User: How can a binder grip a helical surface where greasy side chains lie beside charged glutamates? It has to cover the former without leaving the latter short of water or polar partners. The target is a transcription initiation protein from Bacteroidota, and the binder is a nanobody.

Target: MSEFLLVFRRDYQTPELQPSPHALQNHLQHWANWFRSLAAQDKIAHPVIHFDGEGKVITGKKINPGPYRGVGGSIGGVLLLNAANYEEAIVIAGGSPILEYGGSIEIRLVLQ

Starting binder: EVQLVESGGGLVQAGGSLRLSCVASGITISSNLMAWYRQPPGNERDWVATIRRDTSLYADSVKGRFTVSRDNAKNTLYLQMNSLEPEDTATYYCWDISHNIWGQGTLVTVSS

Co-folded model of the target and the binder:
């Protein structure tokens, strides 16, 4: 059994892509249901860590406003999984609500 | 041109069984990350199961009762639903996560 980091990215900046208040409430319910199912099956190695909407980026000698915004947006949170391999980690991640809303998940094996 | 079409929904008594089919056309789904979701009346879609190749994961609420499988020769994803309960009443959707294509759904009604 290994640990895999899931990194959730989405566009949090474009106003037209942000959920309405009703859709946001429903989105949060999807996250809660998904996390509950993973926890019940012992797939969570560490509870999800959510990030504030602000951030800083240090590049060389510069401190810039953040968070870092690359292709696909910015990181909204991370989750540490228990999984046997990348195949299982992919299937676990496939149930994540962020995929319904145009976000992405980066999956990385945690080395000892 | 590219479609996922669900079928096999209907009315069934509690304790009964149904098998849902999701037939893909215009794409091959044999190695894709695929999922089943359901939307209970008046509620949001909720994750049911995810599969890729021979690896699958189930929401806690359906684990042990539902089985997701794939017939590559028929380019079809299945959801076998056993021991159905009234709370399983929902419209069931097939999702090809790899291509971000949803089916139109099939209604399952479980009567008590």
């Amino acid at each position: 059994m290994s640990e895999f980091l899931l990194v959730f990215r989405r566009d949090y900046q474009t106003p037209e892509l942000q959920p309405s208040p009703h859709a946001l409430q429903n989105h949060l319910q999807h996250w809660a249901n998904w996390f509950r199912s993973l926890a019940a099956q012992d797939k969570i190695a560490h509870p999800v860590i959510h990030f504030d909407g602000e951030g800083k980026v240090i590049t060389g000698k510069k401190i810039n406003p953040g968070p870092y915004r690359g292709v696909g947006g910015s990181i909204g949170g991370v989750l540490l999984l228990n999984a046997a391999n990348y195949e299982e980690a992919i299937v676990i991640a496939g149930g994540s609500p962020i995929l319904e809303y145009g976000g992405s998940i980066e999956i990385r094996l945690v080395l000892q | 041109e590219v479609q996922l079409v669900e079928s096999g929904g209907g009315l069934v008594q509690a304790g009964g069984s149904l098998r849902l089919s999701c037939v893909a056309s215009g794409i091959t789904i044999s190695s894709n990350l695929m999922a089943w979701y359901r939307q209970p009346p008046g509620n949001e879609r909720d994750w049911v199961a995810t599969i890729r190749r021979d690896t699958s994961l189930y929401a806690d609420s359906v684990k042990g009762r539902f089985t997701v499988s794939r017939d590559n020769a028929k380019n079809t994803l299945y959801l076998q639903m056993n021991s159905l309960e009234p709370e399983d009443t929902a419209t069931y959707y097939c999702w090809d996560i790899s291509h971000n294509i949803w089916g139109q759904g099939t209604l399952v009604t479980v009567s008590s």

Advisor: Initially, the binder's CDR2 loop faces target Glu87, Val91 and Ile92, with CDR1, CDR3 and framework residues completing the interface. Numbering is sequential along each chain, not an antibody scheme. All structures and changes in binding here are computed, not measured.

User: True or false: the candidate with Thr50 to Asp, Leu57 to Ile and Ile97 to Thr would outperform the start.

Advisor: False, it is predicted to underperform badly. Binder Thr50 and Ile97 originally meet target Gly94, and Leu57 meets target Ile92; afterwards, no reliable pose emerges. Burying aspartate may be costly, but no mutation is isolated.

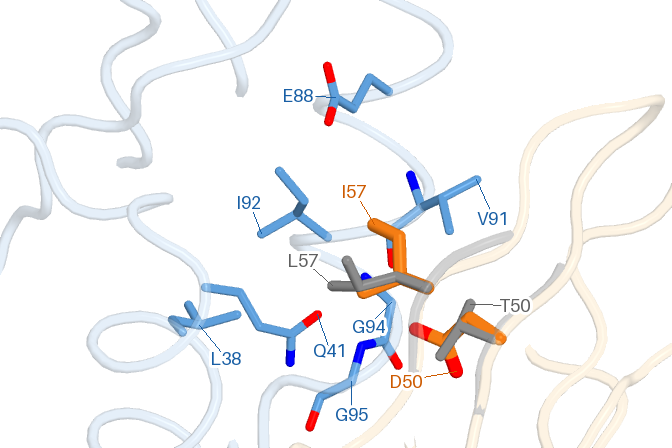
Thr50 to Asp and Leu57 to Ile overlaid near target Val91, Ile92 and Gly94, with old side chains gray, new ones orange and target residues blue. Dashes in these pictures mark polar contacts in a single prediction; the description keeps to bonds found in a majority of the models.

User: Do Arg52 to Tyr and Asp54 to Thr improve recognition?

Advisor: Yes, predicted recognition improves, making this the running best. Position 52 trades a salt bridge with target Glu87 for packing against Glu87, Ile90 and Val91. Binder Thr54 hydrogen-bonds to that glutamate, where aspartate had no steady contact. Either mutation could be responsible.

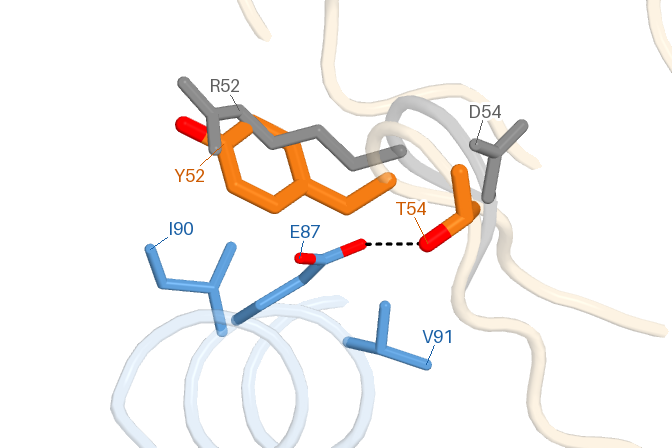
Arg52 to Tyr and Asp54 to Thr beside target Glu87, Ile90 and Val91.

User: Do Tyr52 to Val and Ile97 to Asn make a better binder?

Advisor: No, a far worse one is predicted, with no dependable placement. Valine may not reach the surface tyrosine covers, and asparagine may suit target Gly94 less than nonpolar isoleucine does.

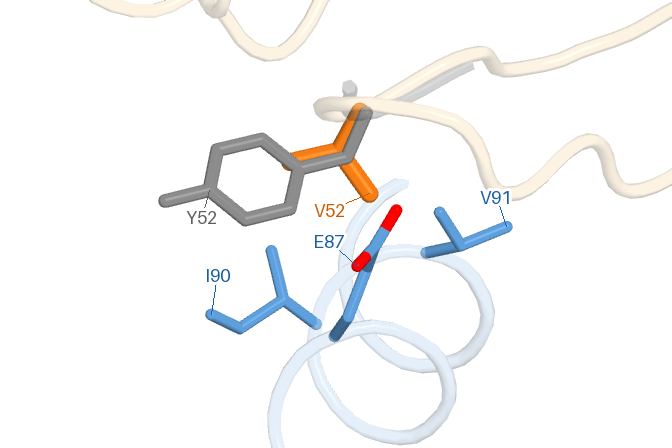
Tyr52 to Val overlaid near target Glu87, Ile90 and Val91.

User: Is binding impaired by Tyr52 to Arg, Thr54 to Ser and Ser56 to Thr?

Advisor: Yes, severely, in the prediction. The ring's packing and binder Thr54's hydrogen bonds to target Glu87 are both at stake, but the new contacts are uncertain.

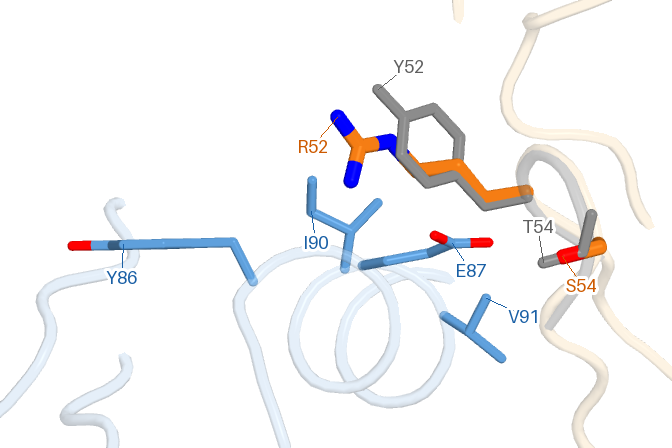
Tyr52 to Arg and Thr54 to Ser overlaid near target Glu87 and Ile90.

User: True or false: Leu57 to Met would outperform the running best.

Advisor: True, it is predicted to, and it carries forward. Leucine rests against target Ile92, while methionine also reaches Leu38, Gln41, Lys43 and Val91. Its longer, unbranched chain probably fits better between the target's helices.

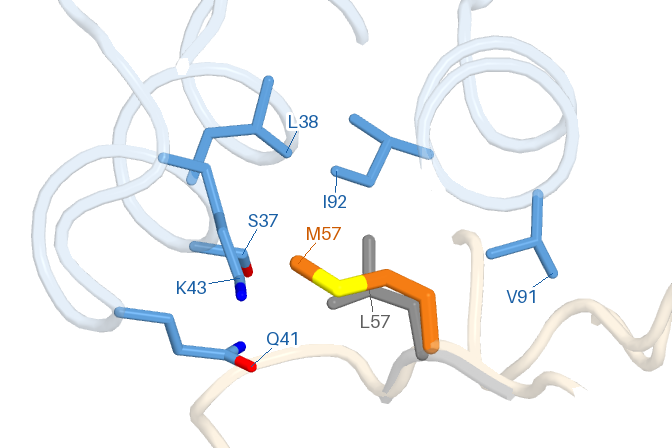
Leu57 to Met among target Leu38, Gln41, Lys43, Val91 and Ile92.

User: Does Tyr52 to Arg alone improve recognition?

Advisor: No, predicted recognition worsens sharply. Tyrosine's packing gives way to an unresolved interface. Arginine forms a salt bridge here in the starting binder, so its surroundings apparently matter.

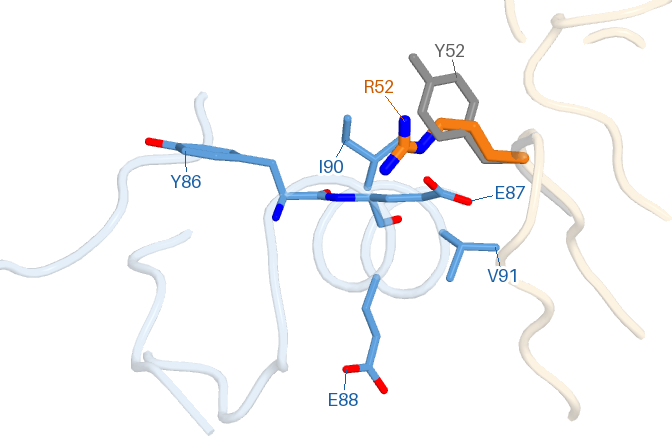
Tyr52 to Arg overlaid near target Glu87, Ile90 and Val91.

User: Do Leu33 to Val, Tyr52 to Arg and Ala59 to Ser make a better binder?

Advisor: No, a much worse one is expected, without a settled pose. Shortening binder Leu33 may cost contact with target Ile90 and Gly94, though the arginine alone suffices for a large drop.

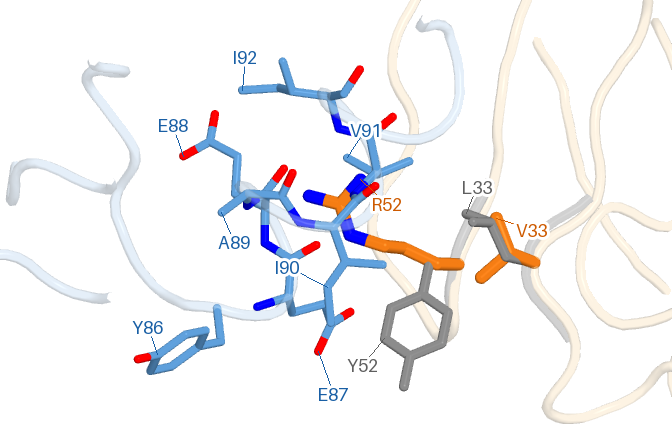
Tyr52 to Arg and Leu33 to Val overlaid near target Glu87 and Ile90.

User: Is binding impaired by Arg53 to Asp, Thr54 to Asn and Met57 to Trp?

Advisor: Yes, predicted binding suffers greatly, and placement is unclear. Binder Arg53 and Thr54 both contact target Glu87, which aspartate might repel. Tryptophan may also overfill methionine's space.

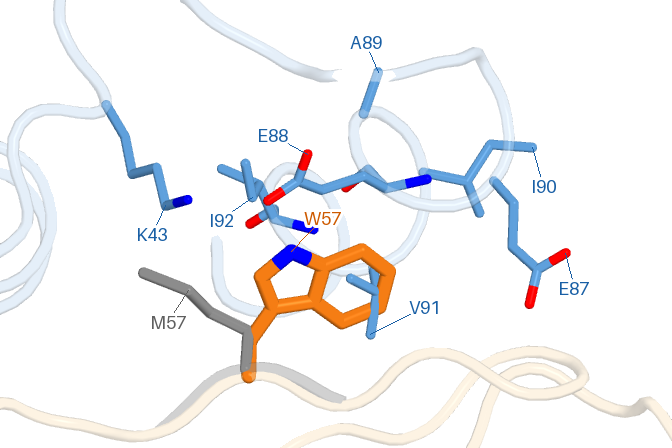
Met57 to Trp overlaid near target Lys43, Val91 and Ile92.

User: True or false: Tyr52 to Arg with Ser56 to Thr would outperform the running best.

Advisor: False, it is predicted to fall far behind, with no trustworthy pose. Binder Ser56 only grazes target Val91, and threonine there does not rescue the arginine.

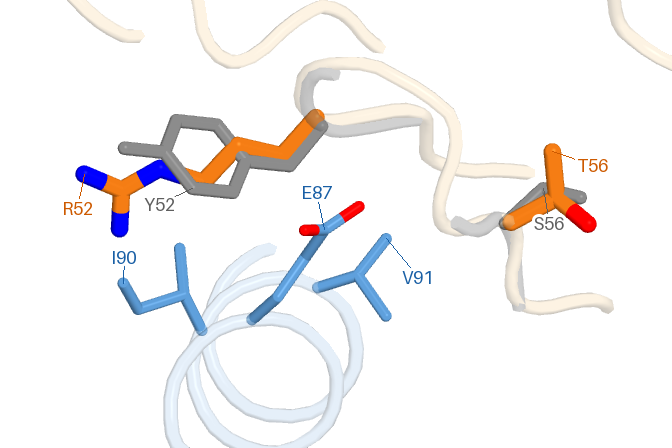
Tyr52 to Arg and Ser56 to Thr overlaid near target Glu87 and Val91.

User: Do Tyr52 to Phe, Thr55 to Val and Ser56 to Tyr improve recognition?

Advisor: No, modelled recognition is far poorer, and the contacts are undefined. Binder Thr55 hydrogen-bonds to target Glu87, and valine keeps its shape but lacks the hydroxyl, one possible cause.

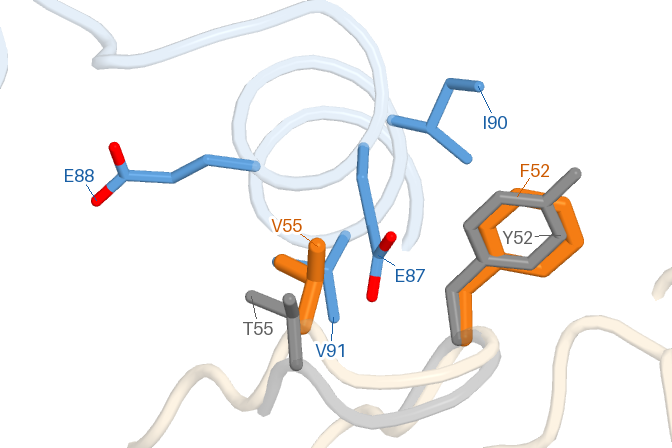
Thr55 to Val and Tyr52 to Phe overlaid near target Glu87, Glu88 and Val91.

User: Does Ser56 to Leu make a better binder?

Advisor: No, a far worse one is predicted, lacking a clear pose. Serine's faint contact with target Val91 doesn't explain so large a loss.

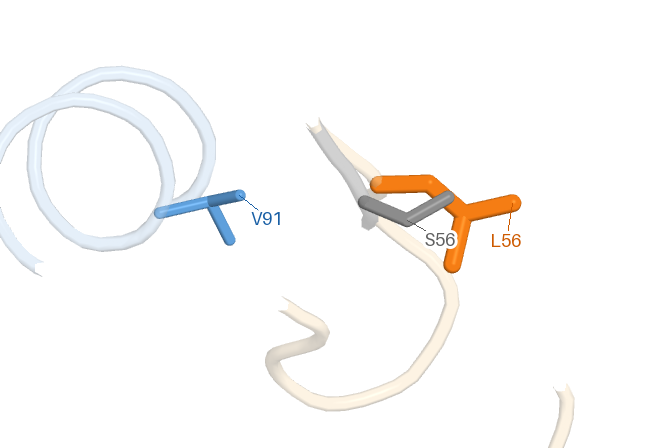
Ser56 to Leu beside target Val91.

User: Is binding impaired by Tyr52 to Arg, Arg53 to His and Ser56 to Thr?

Advisor: Not at all; predicted binding is enhanced, and all three carry forward. Binder Arg52 regains its salt bridge with target Glu87, and His53 replaces packing with a hydrogen bond to it, although Thr54 loses its own. Only His53 separates this from the unsuccessful Arg52 and Thr56 candidate. Perhaps adjacent arginines are unfavorable once Asp54 no longer offsets their charge.

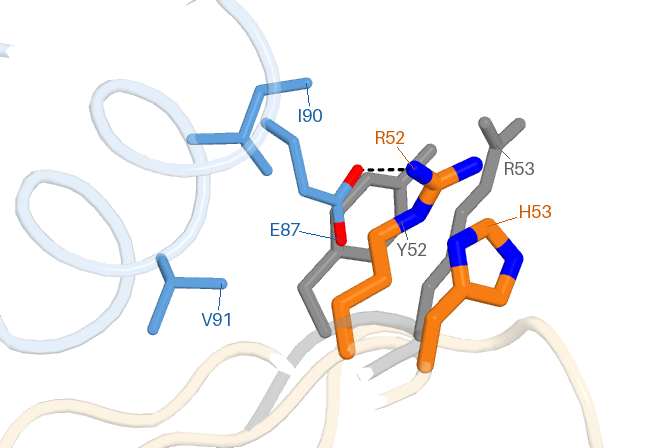
Tyr52 to Arg and Arg53 to His beside target Glu87, Ile90 and Val91.

User: True or false: Thr56 to Gly, Met57 to Pro and Trp95 to Pro would outperform the running best.

Advisor: False, computed binding is far weaker, with no convincing arrangement. The mutations remove methionine's broad reach and the ring lying against target Leu99 and Glu100. Prolines may also distort the backbone.

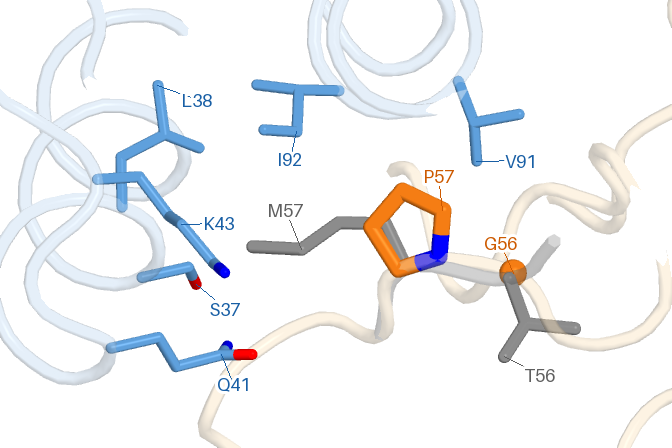
Met57 to Pro and Thr56 to Gly overlaid near target Leu38, Val91 and Ile92.

User: Do Arg52 to Leu and Met57 to Leu improve recognition?

Advisor: No, predicted recognition drops steeply, leaving the pose in doubt. Leucine cannot form the salt bridge to target Glu87, and at binder position 57 it has already fared worse than methionine.

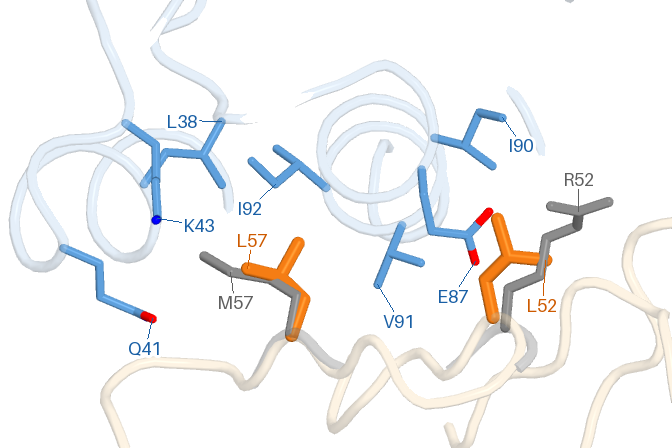
Met57 to Leu and Arg52 to Leu overlaid near target Leu38, Glu87 and Ile92.

User: Do Asn32 to Asp, Tyr58 to Leu and His99 to Asn make a better binder?

Advisor: Yes, they are predicted to, and they join the running best. Binder positions 32 and 99 have no steady contact before or after, and 58 keeps its backbone hydrogen bond to target Gln41. Binder Glu44 regains a hydrogen bond to target Asn26, but the mutated residues' own contacts don't explain the gain.

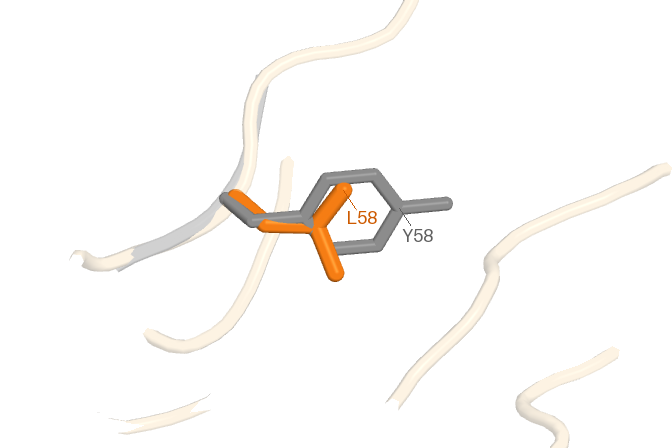
Tyr58 to Leu, with no target residue near enough to draw.

User: Is binding impaired by Leu33 to Ile, Thr55 to His and Ile97 to Arg?

Advisor: Yes, a large loss is predicted. The original residues together cover target Glu87, Glu88, Ile90, Val91 and Gly94. Bulkier replacements may crowd that helix, though their placement is uncertain.

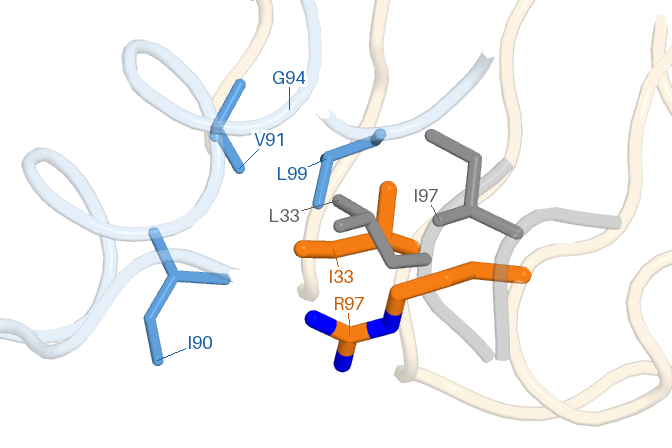
Ile97 to Arg and Leu33 to Ile overlaid near target Ile90, Val91 and Gly94.

User: True or false: His53 to Gly would outperform the running best.

Advisor: False, the two roughly tie in predicted binding, so histidine stays. By now it only brushes target Glu87, and glycine makes no steady contact. This suggests that histidine's earlier benefit comes mainly from removing arginine.

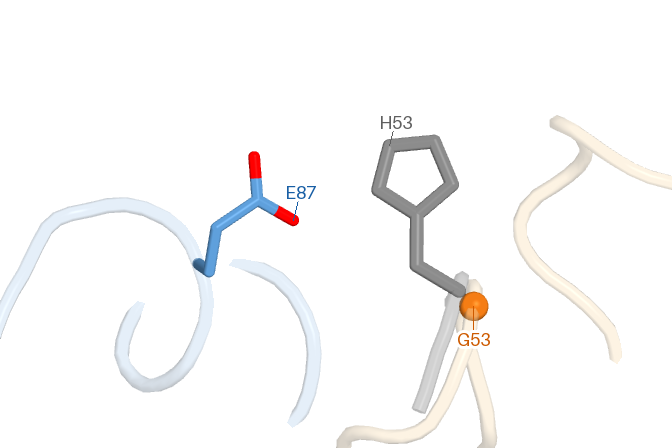
His53 to Gly beside target Glu87.

User: Do Leu33 to Ile, Thr50 to Tyr and Arg52 to Trp improve recognition?

Advisor: No, predicted recognition worsens greatly, with no reliable fit. Small binder Thr50 hydrogen-bonds to target Val91's backbone, where a ring probably lacks room, and tryptophan cannot replace arginine's charge.

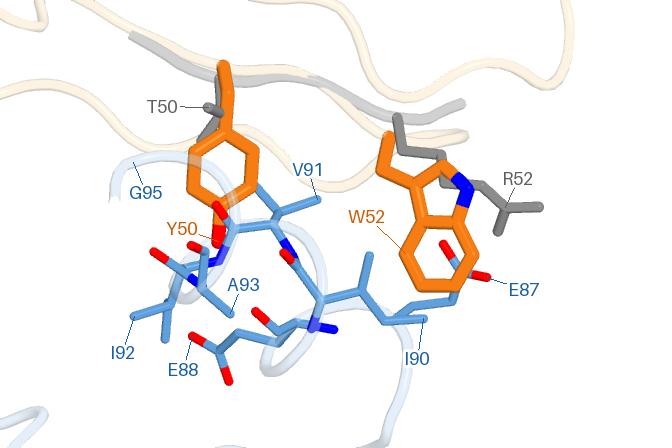
Thr50 to Tyr and Arg52 to Trp overlaid near target Glu87, Ile90 and Val91.

User: Does Arg52 to Glu make a better binder?

Advisor: No, a far worse one is predicted. The salt bridge to target Glu87 becomes a glancing contact, probably through charge repulsion. Binder Met57 also loses target Leu38, and a new hydrogen bond from binder Tyr37 to target Gly95's backbone does not compensate.

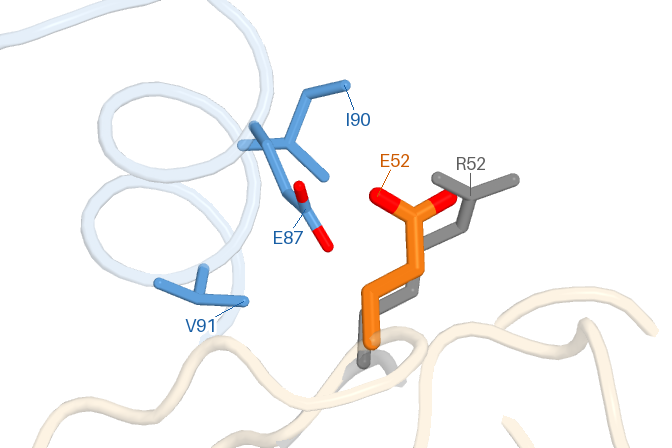
Arg52 to Glu beside target Glu87, Ile90 and Val91.

User: Which candidate is best overall?

Advisor: The one carrying Asp32, His53, Thr54, Thr56, Met57, Leu58 and Asn99. It has a confidently modelled interface and is predicted to bind far better than the start.

Final binder: EVQLVESGGGLVQAGGSLRLSCVASGITISSDLMAWYRQPPGNERDWVATIRHTTTMLADSVKGRFTVSRDNAKNTLYLQMNSLEPEDTATYYCWDISNNIWGQGTLVTVSS

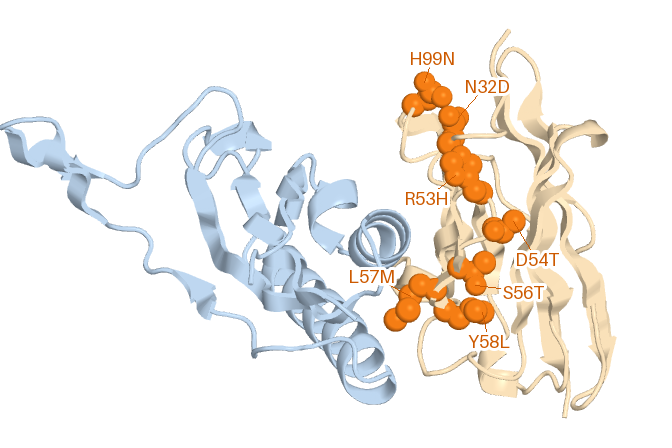
The final complex, with the target pale blue, the binder pale orange and side chains that differ from the start as orange spheres.

User: What does this target want from a binder?

Advisor: The predictions favor flexible, nonpolar Met57 between the target's helices, and small, hydroxyl-bearing Thr50 and Thr55 beside target Val91. Target Glu87 is best served by binder Arg52 without an arginine at 53, while Tyr52 with Thr54 offers an alternative.

Binder Leu33, Trp47, Trp95 and Ile97 supply hydrophobic packing, and Glu44, Arg45, Asp46, Asp60 and Lys63 add polar contacts, though none is tested alone. The clearest things to avoid are negative charge at 52, leucine at 56, and paired arginines at 52 and 53 alongside Thr54. Combined mutations also caution, less directly, against bulk or charge at 50 and prolines in the interface.